# Nanobody recognition of a SpoIIAA-like protein

The target is a SpoIIAA-like protein from Pontibacter arcticus.

Target sequence: MLQLELIFHNDALTVEVDLAKKFIKGVWLRQPTSKEFRKYISLVTEYALAQNITLALYDIRQRSYMEYCDQNWTLKEIFPLFEDKFKKLAYLTSLESLDLMDTLRLQEAQYTAKYPNKTFQIEHFLEEEKALEWLFE

Starting nanobody, numbered sequentially along the chain: QVQLVESGGGLVQSGDSLRLSCTASGRISKILYMGWYRQAPGKRRELVADIFSNGTINYADSVKGRFTISRDNTKDTVYLQMNSLKPEDTAVYYCNAILLRGLGEYWGKGTQVTVSS

Predicted complex (target, then binder):
């Protein structure tokens, strides 16, 4: 169903797109530093917005934590860019990363409390198939 | 198809200034990111300074207040002004760019900066 094209790959992150379906997939291959996280999240976000992408999947199963400063940075600098542009963001997590999953759920709750009419949805999944089912429903 | 060419390196004395430039040429789509990295012998390549298309700028702690990154979008060129150079700034300096088309990442061949004491 998806026809993914690899557009970026290094030792930290793989990025694939299906432009016809307005879908981007980022796979973290290890825990990034804060500088790497901010650099690549900024670049992927700007790319996706320029391509009118509305659906995103981040596979974070190889990540283990998110620094508090990066959580705040994401809330302040990234989530507002999604408004009226992105529709859905799915995180693919694992049981080994329960602290990260809890962190991301808290981060979304903080944003929603400040912006109750936000125009995009975030959900978390343990299985990629279920994440894709939700993204394309 | 895209090349980055660095210039401005050289041998200088401690306390001197140098200005590096890096120009992108070829099939240039919108440049989302330009950065300067450096690598000293026996060490890993490290970020020195970068600039994003939205104007965000970052510096390594070791160069804050001494180095300034700037960009001329009309020439697809990034500059690194390096003031108050120290022997520990001795390295090969590499230009990096990431372009909108395919998130294409490009590296220059590097320019040597040597700071004698």
């Amino acid at each position: 169903m998806l026809q993914l094209e690899l557009i970026f790959h290094n030792d930290a992150l793989t990025v694939e797109v299906d432009l016809a379906k307005k879908f981007i997939k980022g796979v973290w291959l290890r825990q990034p530093t804060s500088k790497e996280f901010r650099k690549y999240i900024s670049l992927v976000t700007e790319y996706a917005l320029a391509q009118n992408i509305t659906l995103a999947l981040y596979d974070i199963r190889q990540r283990s934590y998110m620094e508090y400063c990066d959580q705040n940075w994401t809330l302040k600098e990234i989530f507002p860019l999604f408004e009226d542009k992105f529709k859905k963001l799915a995180y693919l997590t694992s049981l080994e990363s329960l602290d990260l999953m809890d962190t991301l759920r808290l981060q979304e709750a903080q944003y929603t409390a400040k912006y109750p009419n936000k125009t995009f949805q975030i959900e978390h999944f343990l299985e990629e198939e279920k994440a894709l089912e939700w993204l394309f429903e | 198809q895209v090349q980055l060419v660095e210039s401005g390196g050289g041998l200088v004395q401690s306390g001197d200034s140098l200005r590096l430039s890096c120009t992108a040429s070829g099939r240039i789509s919108k440049i989302l990111y330009m950065g300067w990295y450096r690598q000293a012998p026996g060490k890993r390549r490290e970020l020195v300074a970068d600039i994003f298309s939205n104007g965000t700028i970052n510096y390594a702690d070791s160069v804050k207040g001494r180095f300034t990154i700037s960009r001329d979008n009309t020439k697809d060129t990034v500059y690194l002004q390096m003031n108050s150079l120290k022997p520990e700034d001795t390295a090969v300096y590499y230009c990096n760019a990431i372009l909108l088309r395919g998130l294409g990442e490009y590296w220059g061949k590097g320019t040597q900066v040597t700071v004698s004491s």

All structures and binding outcomes here are computed predictions, and none has been tested experimentally.

## The nonpolar contacts of the three loops

The first candidate carries L32R and L103Y, and predicted binding is greatly reduced. In the parent sequence, Leu32 of CDR1 rests against target Glu46, while Leu103 of CDR3 meets target Ile7, Phe8 and Tyr47. Arginine could in principle pair with the glutamate, but the candidate has no reliable modelled position, so its new contacts are unknown.

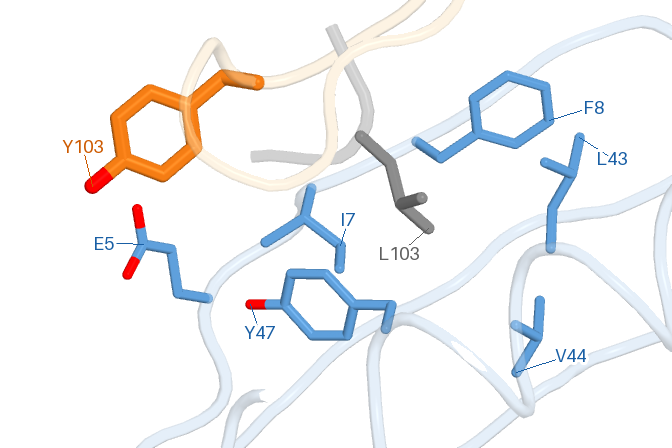
L103Y is overlaid on the parent pose near target Ile7, Phe8 and Tyr47, with the old side chain gray, the new one orange and target residues blue. In every panel, a dashed line is a polar contact in that particular model; the text follows the consensus of the predictions, so the two can differ.

The combination F52H, Y59W, L100I and L103F is strongly disfavored by the calculation. Phe52 of CDR2 normally covers target Lys39, Ser42 and Leu43, and Leu100 of CDR3 lies against target Tyr47 and Ala50; binder Tyr59 makes no lasting contact. Reshaping three nonpolar contacts at once may explain why no dependable complex emerges.

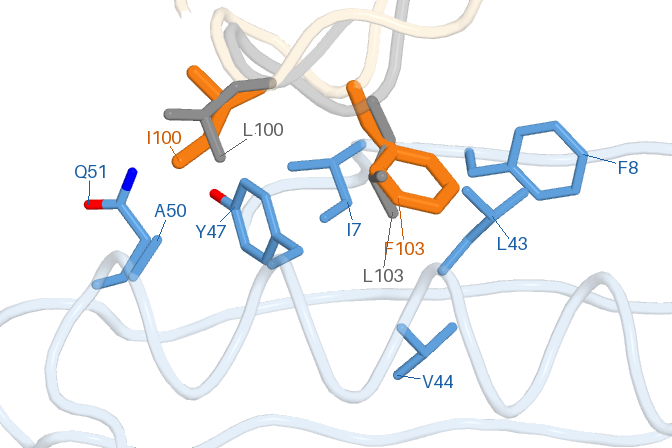
L103F and L100I are shown with target Ile7, Phe8, Tyr47 and Ala50.

With I98R and G102E in CDR3, predicted affinity falls steeply. The parent's Ile98 contacts target Leu43, and its Gly102 grazes target Ile7 and Tyr47. The new placement is uncertain, but two charges are plausibly a poor match for this largely hydrophobic surface.

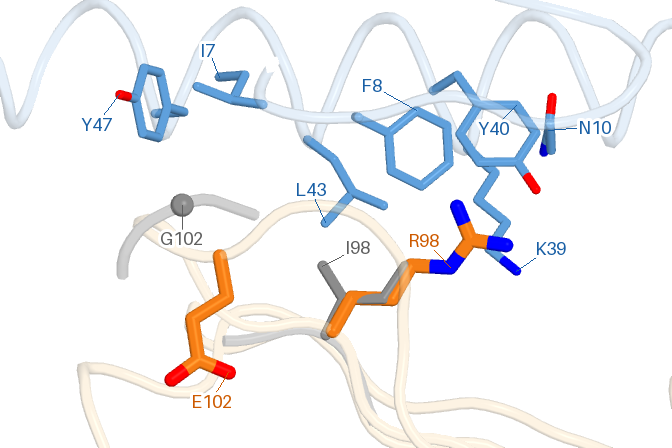
I98R and G102E are overlaid on the parent pose beside target Ile7, Leu43 and Tyr47.

Y33T, F52Y, S53T and L103V together are computed to be highly unfavorable. Tyr33 of CDR1 originally leans on target Lys39 and Leu43, while Ser53 of CDR2 hydrogen-bonds to target Glu46. Although three of the substitutions are conservative, the candidate finds no convincing orientation, and the loss cannot be assigned to any one.

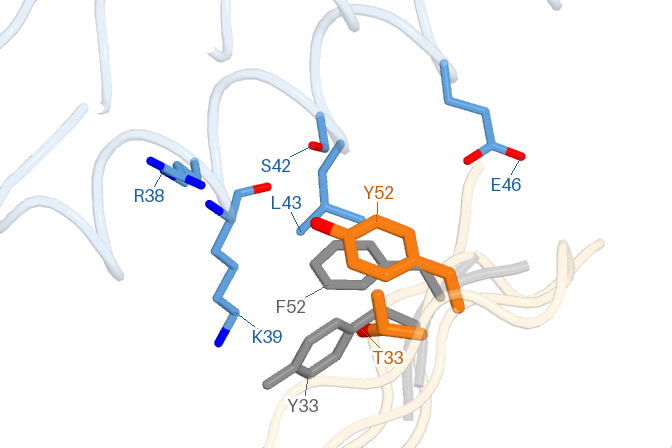
F52Y and Y33T are overlaid on the parent pose near target Lys39, Ser42 and Leu43.

Pairing Y33L with L103V makes the modelled interface deteriorate badly. Both positions remain hydrophobic, yet the binding geometry is unresolved. The shorter valine may fail to span target Ile7, Phe8 and Tyr47 as leucine does.

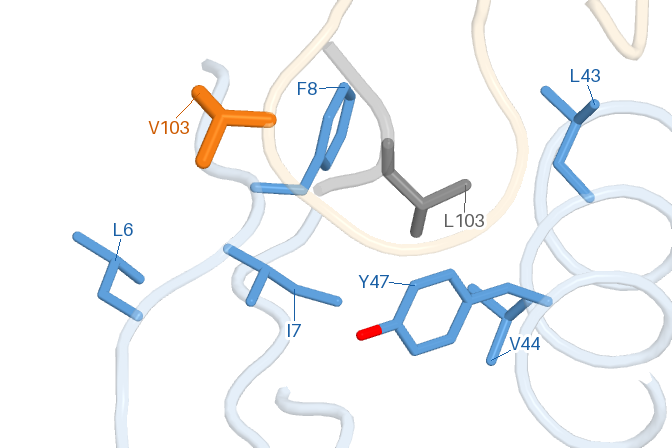
L103V is overlaid on the parent pose among target Ile7, Phe8 and Tyr47.

For Y33W with G102E, predicted binding is again much reduced. A larger ring replaces the tyrosine beside target Lys39 and Leu43, and an acid replaces the flexible CDR3 glycine. Without a trustworthy complex, their effects cannot be separated.

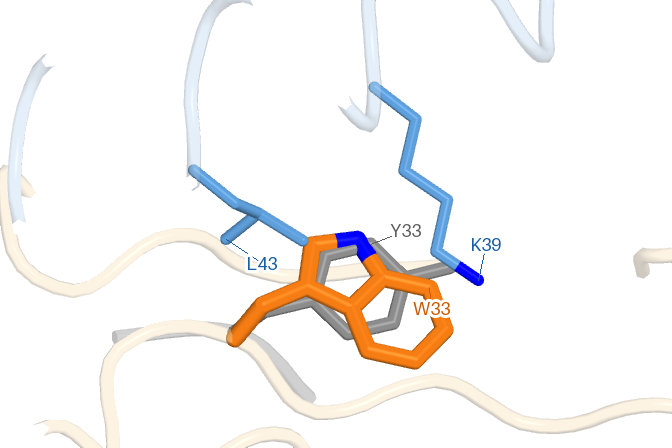
Y33W is shown with target Lys39 and Leu43.

## Around target Lys39 and Glu46

K30F, L32R, F52D and N96A bring a large fall in predicted affinity. In the parent sequence, Lys30 of CDR1 forms a salt bridge with target Glu46, and Asn96 of CDR3 brushes target Lys39. The new contacts are undetermined, but replacing the nonpolar binder residues Leu32 and Phe52 with charged ones may cost buried surface.

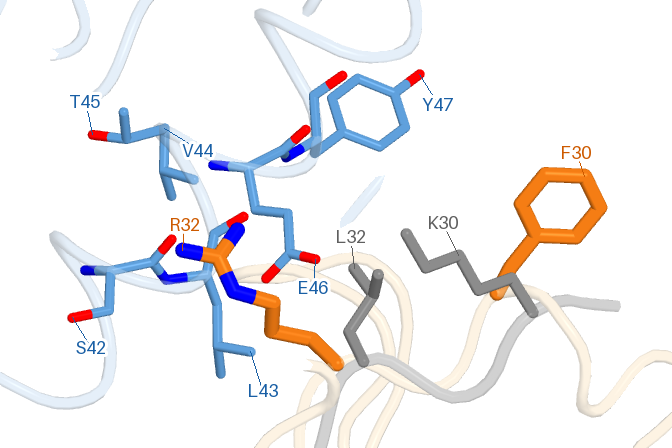
K30F and L32R are overlaid on the parent pose beside target Leu43, Glu46 and Tyr47.

The pair Y33N and I98L is heavily disfavored by the calculation. Both original side chains touch target Leu43, so changing them together may disturb the fit around it, although no settled arrangement is available to show this.

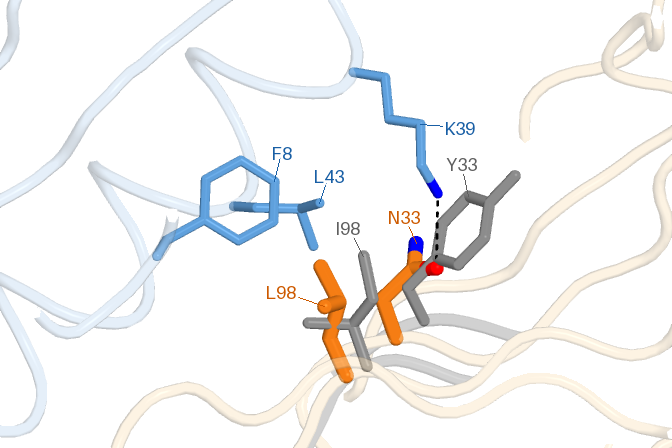
Y33N and I98L are shown with target Phe8, Lys39 and Leu43.

With K30H and E105F, the modelled interface deteriorates sharply. Histidine, being mostly neutral, is a weaker partner than lysine for target Glu46. Glu105 of CDR3 only skims target Phe8, and although phenylalanine might offer ring contact there, the candidate cannot be placed reliably.

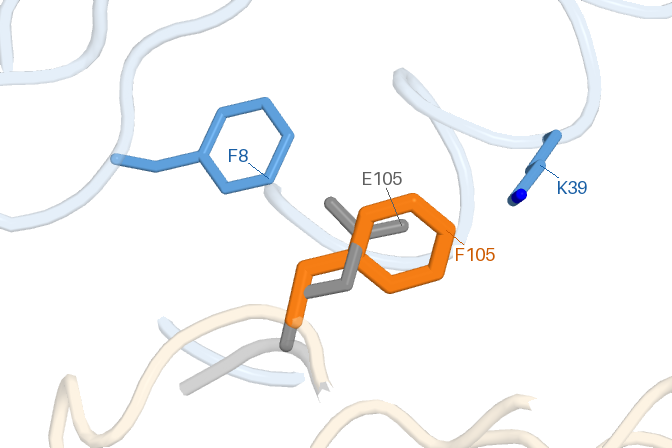
E105F is overlaid on the parent pose near target Phe8 and Lys39.

A candidate bearing L32P, S53L, L100V and L103K is computed to be very unfavorable. It replaces three contacting leucines and removes the hydroxyl that bonds to target Glu46. Its orientation is unclear; proline may distort CDR1, and lysine seems ill suited to target Ile7 and Phe8. The starting nanobody remains the parent sequence.

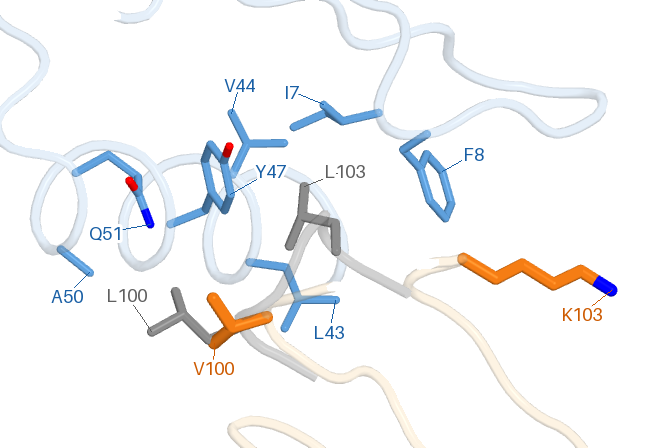
L103K and L100V are overlaid on the parent pose with target Ile7, Phe8, Tyr47 and Ala50.

## CDR2 and the target helices

When S53L is combined with N54R, predicted binding is improved. Leu53 gives up the serine's hydrogen bond and only grazes target Glu46. However, where Asn54 has no persistent contact, Arg54 makes a backbone hydrogen bond with target Glu46 and lies along target Glu46, Leu49 and Leu81. Binder Leu100 also gains contact with target Gln51.

Arginine's long aliphatic stem and positive tip plausibly suit this mixture of leucines and an acid, though neither substitution is tested alone. Both enter the parent sequence.

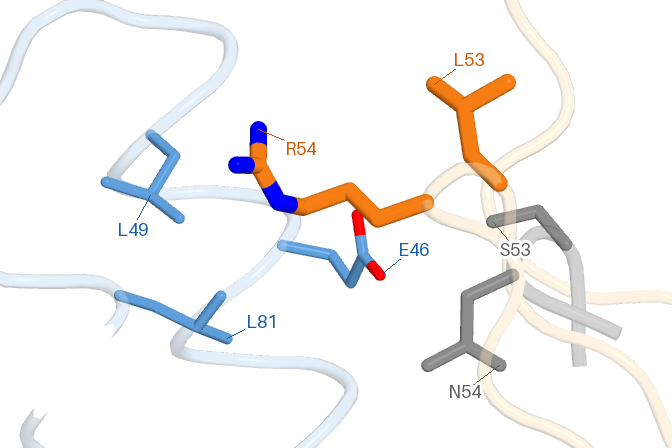
N54R and S53L are shown with target Glu46, Leu49 and Leu81.

On adding Y33G, T56V, L99P and G104K, predicted affinity rises substantially. Unlike the threonine it replaces, Val56 of CDR2 settles against target Trp73, a natural partner for a nonpolar side chain. Gly33 loses the tyrosine's contacts with target Lys39 and Leu43, but binder Leu32 and Leu103 now both reach that leucine. Binder Leu53 gains a backbone hydrogen bond with target Glu46.

Removing the ring may let the loops close more snugly around the helix. CDR3 positions 99 and 104 have no stable contact before or after, so contacts do not explain any contribution from them. All four substitutions are carried forward, with the credit undivided.

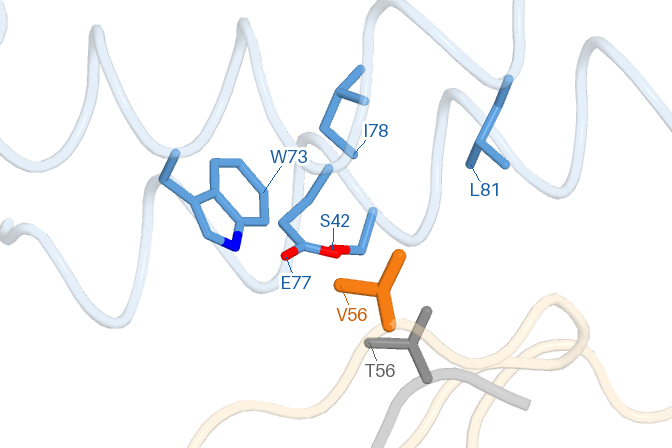
T56V is shown with target Trp73, Glu77, Ile78 and Leu81.

## The loops around target Leu43 and Tyr47

L32F, L53I, N58T and G102A leave predicted binding far below that of the new parent sequence. There, Leu32 nestles among target Leu43, Glu46 and Tyr47, Asn58 of CDR2 meets target Arg38, and Gly102 lightly touches target Ile7. The candidate has no well-defined placement; phenylalanine may fit poorly in a site that accommodates leucine.

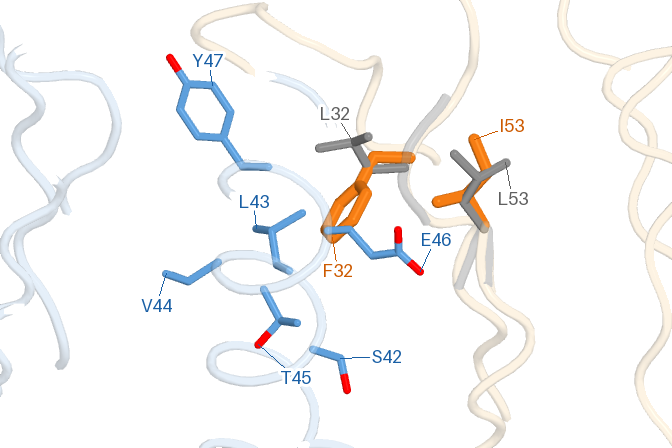
L32F and L53I are overlaid on the parent pose near target Leu43, Glu46 and Tyr47.

The set L32H, R54K, L100V and L103Y is strongly disfavored by the calculation. The parent's Arg54 now also forms a salt bridge with target Glu46, and lysine retains the charge but lacks the broad guanidinium group. With no credible complex to inspect, the loss could equally reflect replacing three binder leucines around target Tyr47.

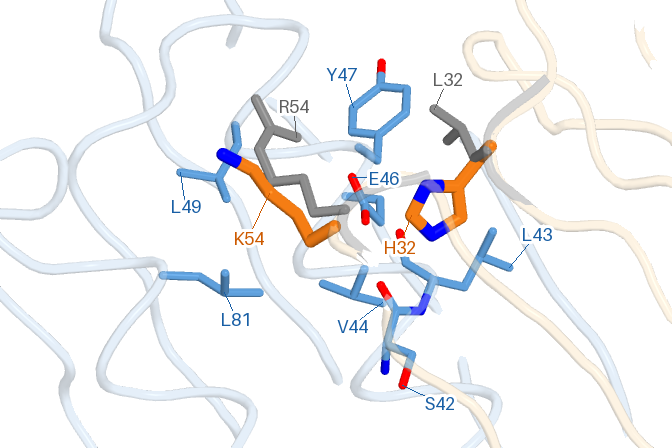
R54K and L32H are overlaid on the parent pose with target Leu43, Glu46, Leu49 and Leu81.

Introducing L32N, L53Q, G55A and L103M makes predicted affinity fall markedly. Gly55 of CDR2 has only glancing contact with target Glu46, but may help the loop turn. The new geometry is uncertain, and altering both binder leucines that meet target Leu43 may also loosen the fit.

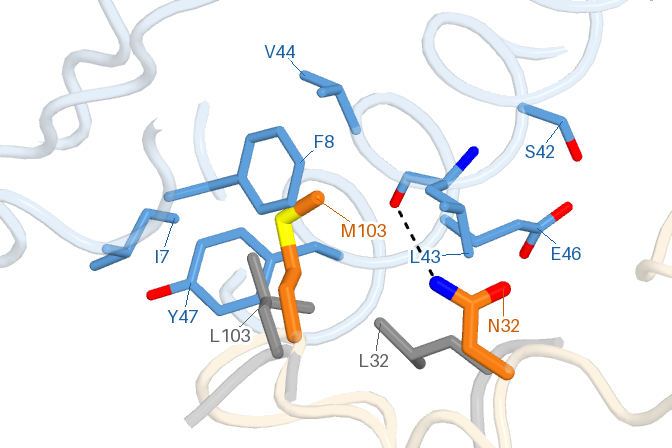
L103M and L32N are shown with target Ile7, Phe8, Leu43 and Tyr47.

With D50Q, N58W, G102Y and L103N, the modelled interface deteriorates severely. Asp50 of CDR2 scarcely reaches target Lys39 in the parent sequence. No replacement contacts can be assigned, but the bulky rings may crowd target Arg38 and Ile7, and asparagine is probably too polar for the site Leu103 occupies.

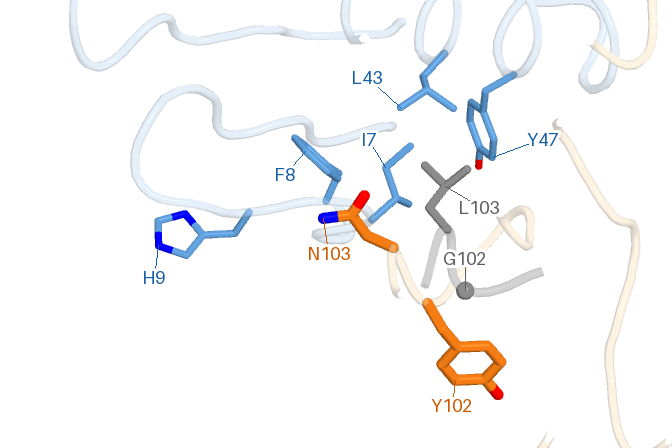
L103N and G102Y are shown with target Ile7, Phe8, Leu43 and Tyr47.

## The interface as a whole

The best design carries Y33G, S53L, N54R, T56V, L99P and G104K. Its predicted binding is greatly improved over the start, and its interface is modelled with moderate confidence.

Final sequence: QVQLVESGGGLVQSGDSLRLSCTASGRISKILGMGWYRQAPGKRRELVADIFLRGVINYADSVKGRFTISRDNTKDTVYLQMNSLKPEDTAVYYCNAIPLRGLKEYWGKGTQVTVSS

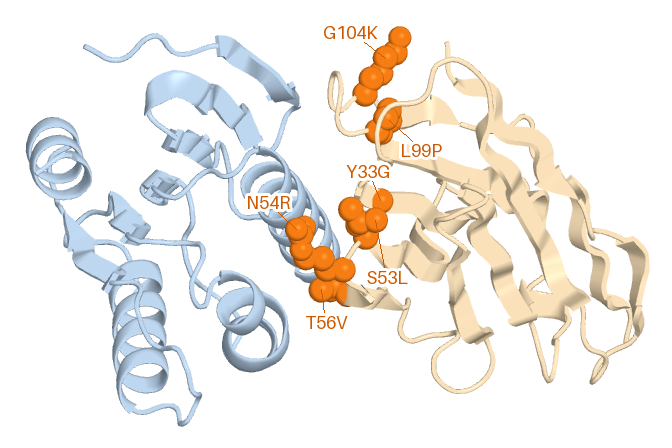
The whole final complex shows the target in pale blue and the binder in pale orange, with side chains that differ from the start as orange spheres.

The predictions favor a nonpolar core of binder Leu32, Phe52, Ile98, Leu100 and Leu103, covering the helical target residues Leu43 and Tyr47 and the strand residues Ile7 and Phe8. They also favor a CDR2 that extends this surface, with a long cation at 54 for target Glu46, Leu49 and Leu81, a small hydrophobic residue at 56 for target Trp73, and backbone hydrogen bonds linking 53 and 54 with target Glu46. In the final model, target Lys39 is held by a hydrogen bond from framework Tyr37 and a salt bridge from binder Glu105, while binder position 33 needs no side chain.

The calculations argue against adding polarity to the core, reshaping its side chains even conservatively, or enlarging binder Gly102. These cautions are inferences from grouped substitutions: S53L appears in both a disfavored candidate and a favored one.